Client: How does an antibody grip a surface where long, charged side chains that favor water sit beside small, nonpolar ones? My target is the rhodanese domain of YibN, an uncharacterized Escherichia coli protein.

Target: NKEDAVVVDLRQRDDFRKGHIAGSINLLPSEIKANNVGELEKHKDKPVIVVDGSGMQCQEPANALTKAGFAQVFVLKEGVAGWAGENLPLVRGK

Starting antibody Fv: VH: QVQLVQSGAEVKKPGASVKVSCKASGYTFTKYWMNWVRQAPGQGLEWMGEIDPEDGETYYDEKFQGRVTMTRDTSISTAYMELSRLRSDDTAVYYCARYADLLFTGFEYWGQGTTVTVSS VL: DIQMTQSPSFLSASVGDRVTITCRASQSILIFVAWYQQKPEKAPKRLIYKASSLGSGVPSRFSGSGSGTEFTLTISSLQPEDFATYYCQQEWYSPPTFGQGTKLEIK

In silico complex, binder last:
């Protein structure tokens, strides 16, 4: 169920701002490594989908979230680029 | 259909400010971010920044930070770009531009351009 | 910022020729390149987006290809109205940046 999953976008703020999957939480890998996950903390019981630009660098942050107690952590294959390449909806700002 | 119509040419002295308008028609003005791009004579294209017409949020290229102000008036579907403390190298054609319905599609719609000449 | 470098800077060709313009990005921008045509005293016109998707109303003689750091715009059979300056643009990274342009003259 997409409405129950939380999307975590690992990209830099300026890249996030120019286009991201609606409802995404922007967290840097360094913030996750430091267990500084902000509002994501209240969603440990939900599926978490980790995205980056192309899907190549999500595994270490995803592992860190699992160790921090997030029960179901997934990686989006091909990242935001795949999403944009398939003409799926993106939003700007924040 | 989609149409972006800009204000007329301006001649300014160094140190002054200029405010260029871009009136949009043929679509819901607040649904799409408005971008500003300039082109000096004989030169390439340079992105200046963008504004979300819905809430007025702006993002500027670092080169123009502190000198550019982008605003809008949603009641007349018009975006504005104001550049202050003008220098002779600000002489350029200034364009407003809008992306298509989807992101990462380049700028599909362009205004006709506004020539700003900065000279003593 | 991502530098976009076009080659050649200047190109002279005859009606009917096949021409190719290349654009190189300073780092991978995946497929997120647009190409524009600009005629004197006119606003740019989008030709291609996402490296290879043809813009609405753009003649089929225009095509684009590439991914990563190397991209090409091809005109399969040059027409007199194709005299213009051509620009590539990346929009994967902020800020969006343009190549320096390729001026195409028709012999």
């Amino acid at each position: 169920n997409k409405e129950d999953a939380v999307v975590v976008d690992l990209r830099q703020r300026d890249d996030f701002r120019k286009g991201h999957i609606a409802g995404s939480i922007n967290l840097l890998p360094s913030e996750i490594k430091a267990n500084n996950v902000g509002e994501l903390e209240k969603h440990k019981d939900k599926p978490v989908i980790v995205v980056d630009g192309s899907g190549m660098q999500c595994q270490e942050p995803a592992n860190a979230l699992t160790k921090a107690g997030f029960a179901q952590v997934f990686v989006l294959k091909e990242g935001v680029a795949g999403w944009a390449g398939e003409n799926l909806p993106l939003v700007r700002g924040k | 259909q989609v149409q972006l119509v800009q204000s007329g040419a301006e001649v300014k002295k160094p140190g002054a400010s200029v405010k260029v308008s871009c009136k949009a028609s043929g679509y819901t003005f607040t649904k799409y971010w408005m971008n500003w791009v300039r082109q000096a004579p004989g030169q390439g294209l340079e992105w200046m920044g963008e504004i979300d017409p819905e809430d007025g949020e702006t993002y500027y290229d670092e080169k123009f930070q502190g000198r550019v102000t982008m605003t809008r008036d949603t009641s007349i579907s018009t975006a504005y770009m104001e550049l202050s403390r003008l220098r002779s190298d600000d002489t350029a054609v200034y364009y407003c531009a809008r992306y298509a319905d989807l992101l990462f599609t380049g700028f599909e719609y362009w205004g006709q351009g506004t020539t700003v000449t900065v000279s003593s | 910022d991502i530098q976009m470098t076009q080659s050649p800077s200047f190109l002279s060709a005859s009606v009917g020729d096949r021409v190719t313009i290349t654009c190189r990005a300073s780092q991978s921008i995946l497929i997120f390149v647009a190409w524009y045509q600009q005629k004197p005293e006119k606003a740019p016109k989008r030709l291609i987006y996402k490296a290879s998707s043809l813009g609405s109303g753009v003649p089929s003689r225009f095509s684009g290809s590439g991914s990563g750091t190397e991209f090409t715009l091809t005109i399969s059979s040059l027409q007199p109205e194709d005299f213009a300056t051509y620009y590539c643009q990346q929009e994967w990274y902020s800020p969006p940046t343009f190549g320096q342009g390729t001026k195409l003259e028709i012999k």

Consultant: It has to repay the cost of stripping water from those charges while fitting the shape around them. The structures and effects on binding here are computed, so treat them as plausible estimates rather than measurements. Numbering is sequential along each chain; antibody residues are marked heavy or light, and the rest are the target's.

Client: What does light W92L do in CDR-L3?

Consultant: This candidate is expected to be a weaker binder than the start, our incumbent. The tryptophan lies against target G53, V80 and A81, whereas the leucine variant cannot be placed reliably. Leucine probably covers too little of that nonpolar patch.

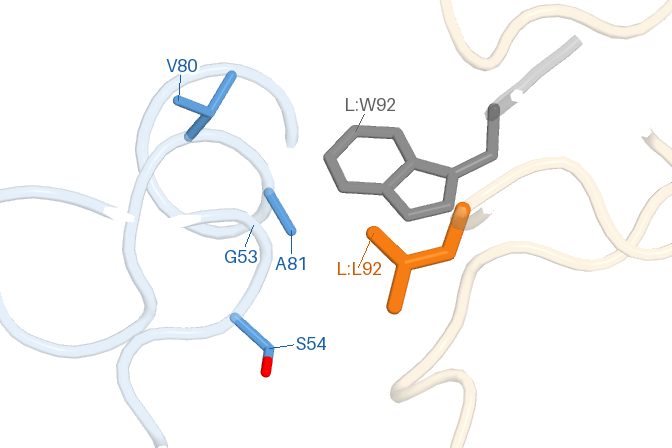
Light W92L near target G53, S54, V80 and A81, with the old side chain gray, the new one orange and target residues blue. In every panel, a dashed line is a polar contact in that particular model; the text follows the consensus of the predictions, so the two can differ.

Client: And light W92Y?

Consultant: Weaker binding is expected here too. No dependable pose shows whether tyrosine reaches G53, V80 and A81. It remains aromatic, but its smaller ring and polar hydroxyl may suit them less well.

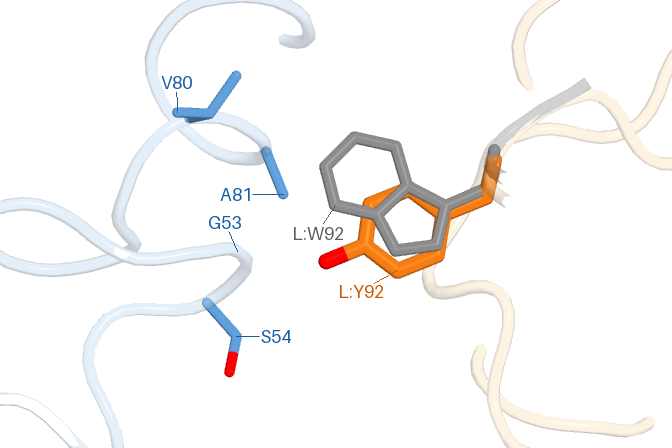
Light W92Y beside target G53, S54, V80 and A81.

Client: What about heavy F104R, in CDR-H3?

Consultant: The prediction is a weaker binder. Phenylalanine rests on target A84 and L90; where arginine would sit is uncertain. Putting a charge against those nonpolar side chains is likely to be costly.

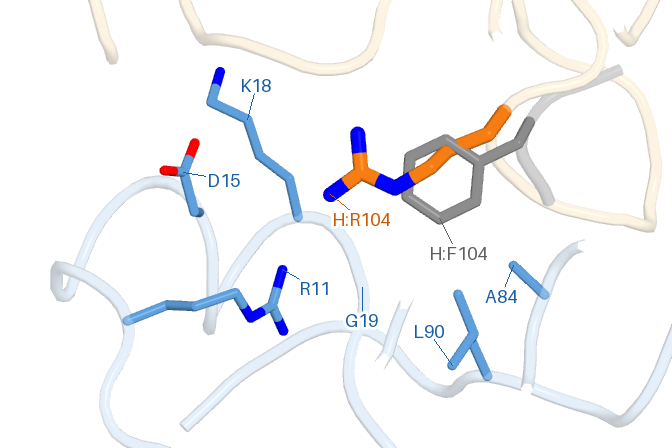
Heavy F104R among target R11, D15, K18, G19, A84 and L90.

Client: How does light S94R fare in CDR-L3?

Consultant: It is expected to bind more weakly than the incumbent. Serine touches target D14, hydrogen-bonds to R17 and uses its backbone to bond to D15. The candidate's geometry is unresolved, but arginine could crowd this arrangement and repel R17.

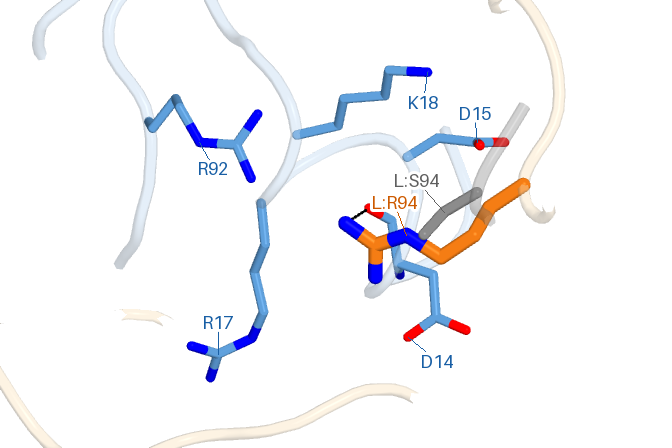
Light S94R with target D14, D15, R17, K18 and R92.

Client: What happens with heavy F104T?

Consultant: That mutation gives a weaker predicted binder. No trustworthy arrangement replaces the ring's contacts with A84 and L90. Since small, neutral threonine falls short as arginine does, losing the broad hydrophobic ring may be the shared problem.

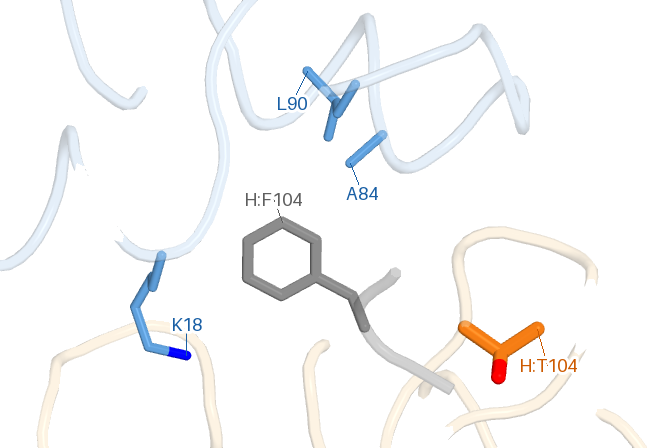
Heavy F104T laid onto the earlier design's pose, with target K18, A84 and L90.

Client: And light W92E?

Consultant: Expect a weaker binder. Glutamate offers a charged group where tryptophan covers G53, V80 and A81, none of which can balance it. That mismatch is an inference, since the new contacts are uncertain.

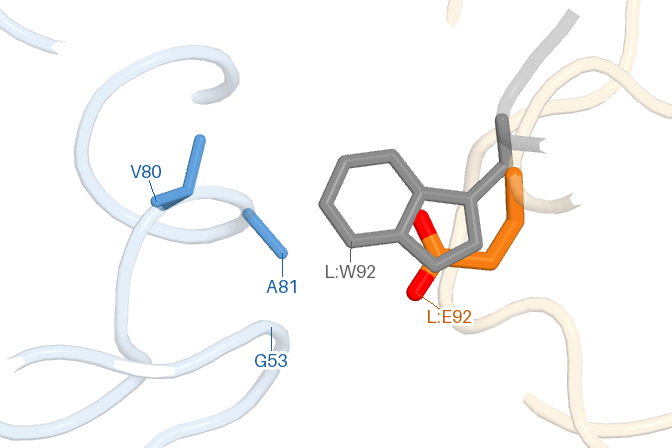
Light W92E near target G53, V80 and A81.

Client: How does light W92F compare?

Consultant: It too is expected to be a weaker binder. Even this nonpolar aromatic yields no reliable fit against G53, V80 and A81. Taken together, the replacements suggest that the patch favors the breadth and shape of tryptophan's double ring.

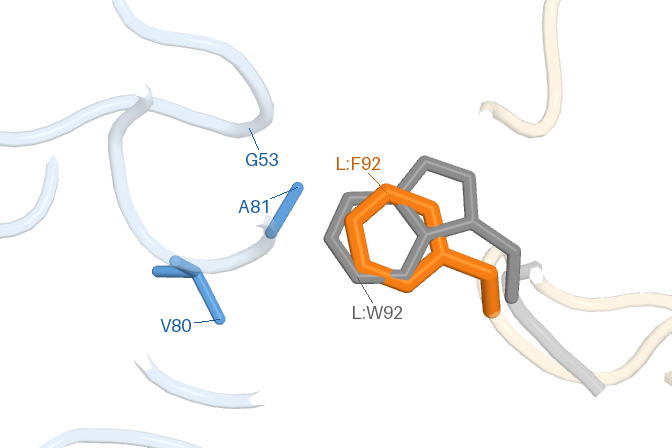
Light W92F beside target G53, V80 and A81.

Client: What about its neighbor, with light Y93Q?

Consultant: Binding is predicted to weaken. Tyrosine only grazes target D15 and K18, and the glutamine candidate has no settled placement, so contacts explain little. The ring may help shape CDR-L3.

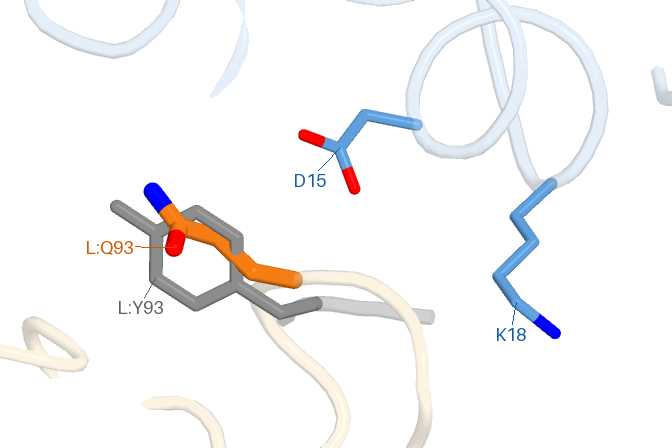
Light Y93Q with target D15 and K18.

Client: What does heavy E50Y do in CDR-H2?

Consultant: It makes for a weaker expected binder. Glutamate forms salt bridges with target R17 and R92. Tyrosine's position is unclear, but a neutral ring cannot supply that charge pairing, which probably accounts for the loss.

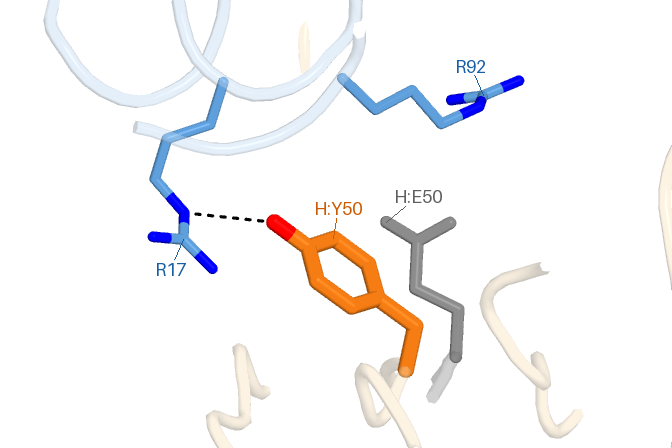
Heavy E50Y near target R17 and R92.

Client: And light L30R, in CDR-L1?

Consultant: This candidate is expected to bind less strongly. Leucine just brushes target S54 and A81, and arginine cannot be located with confidence. Its length or positive charge may be unwelcome, though such faint contacts cannot settle the reason.

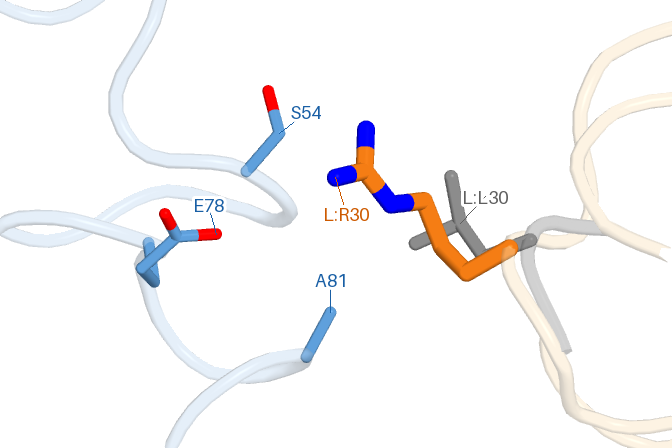
Light L30R with target S54, E78 and A81.

Client: How about light E91K, in CDR-L3?

Consultant: A weaker binder is the expectation. Glutamate makes only glancing contact with target K18, but reversing its charge could bring two lysines into repulsion. There is no firm pose to confirm that.

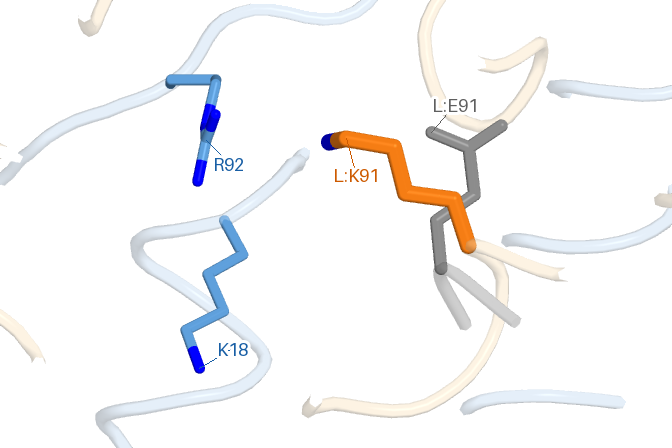
Light E91K beside target K18 and R92.

Client: What comes of light G55Q, in CDR-L2?

Consultant: It is expected to be a stronger binder and becomes the incumbent. Neither glycine nor glutamine touches the target consistently. Elsewhere, heavy E57 gains a salt bridge to target K94, heavy F104 reaches G19, and light S94 hydrogen-bonds to the D14 backbone, while light K50 loses its bond to the A84 backbone. Replacing flexible glycine might adjust how the loops sit, but direct contacts do not explain the gain.

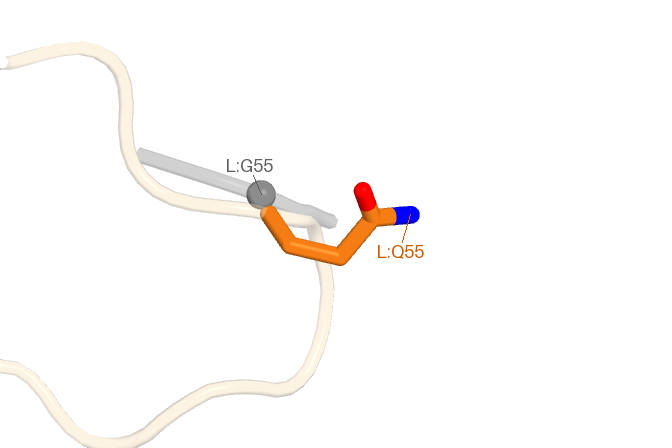
Light G55Q, with no target residue close enough to be drawn.

Client: On that background, what does heavy L103I do in CDR-H3?

Consultant: Predicted binding strengthens, so this mutation is carried forward with light G55Q. Leucine lies against target L90 and R92; isoleucine keeps both and adds G19 and V91. Branching nearer the backbone seems to fit these target loops better. Heavy F104 also reaches V80, and light S94 meets K18 while losing its hydrogen bond to the D14 backbone.

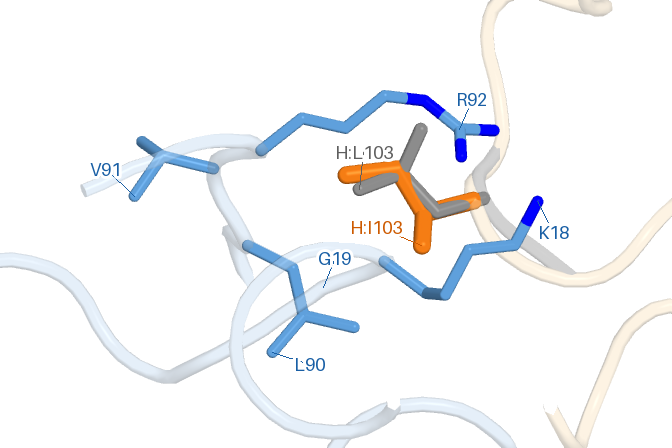
Heavy L103I among target K18, G19, L90, V91 and R92.

Client: And light E91R?

Consultant: That candidate is expected to be a far weaker binder, so the incumbent stands. The glutamate now forms salt bridges with target K18 and R92. Arginine has no dependable placement, and like lysine it presumably turns attraction into repulsion.

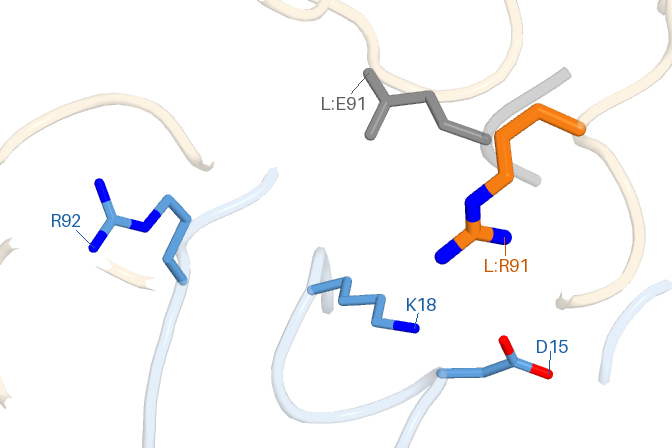
Light E91R near target D15, K18 and R92.

Client: What about light L30E?

Consultant: A stronger binder is expected, and it takes over as incumbent. Where leucine skims S54 and A81, glutamate settles against A81. With arginine disfavored here, negative charge may suit a site rich in basic residues. No salt bridge appears at this position, however, so that explanation is tentative.

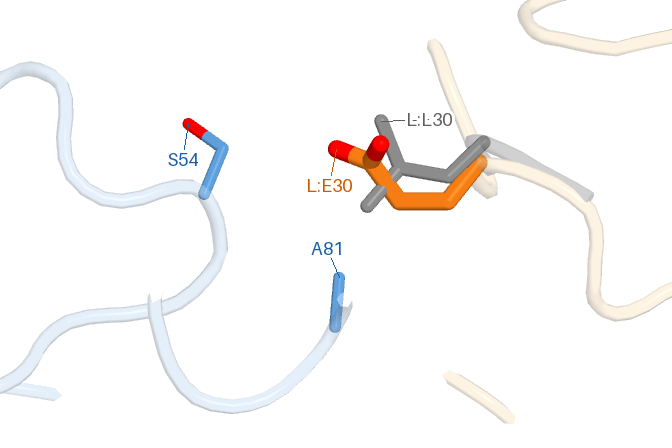
Light L30E beside target S54 and A81.

Client: Which candidate is best overall?

Consultant: The one combining light G55Q, heavy L103I and light L30E. It is expected to be a far stronger binder than the start, with moderate confidence in its modelled interface.

Its sequence: VH: QVQLVQSGAEVKKPGASVKVSCKASGYTFTKYWMNWVRQAPGQGLEWMGEIDPEDGETYYDEKFQGRVTMTRDTSISTAYMELSRLRSDDTAVYYCARYADLIFTGFEYWGQGTTVTVSS VL: DIQMTQSPSFLSASVGDRVTITCRASQSIEIFVAWYQQKPEKAPKRLIYKASSLQSGVPSRFSGSGSGTEFTLTISSLQPEDFATYYCQQEWYSPPTFGQGTKLEIK

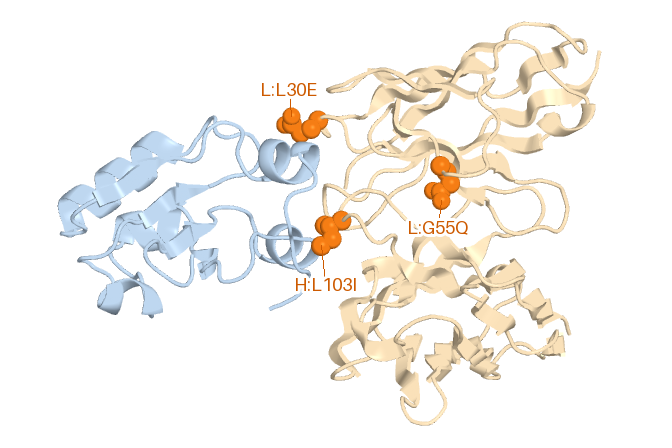
The whole final complex, with the target pale blue, the binder pale orange and the side chains from light G55Q, heavy L103I and light L30E as orange spheres.

Client: So what does this target want from a binder?

Consultant: The predictions favor acids facing its basic residues: heavy E50 at R17, and light E91 at K18 and R92. Its nonpolar surface favors broad rings, with light W92 over G53, V80 and A81, and heavy F104 over V80, A84 and L90, alongside branched heavy I103 at G19 and L90 through R92. Heavy W33, heavy Y59, heavy Y99 and light F32 add aromatic contacts, though no mutation tests them.

They also favor small, hydrogen-bonding light S94, aromatic light Y93, glutamate at light 30 and, away from the interface, glutamine at light 55. They argue against shrinking the key rings, removing the paired acids, or placing positive charge at light 30, light 91, light 94 or heavy 104.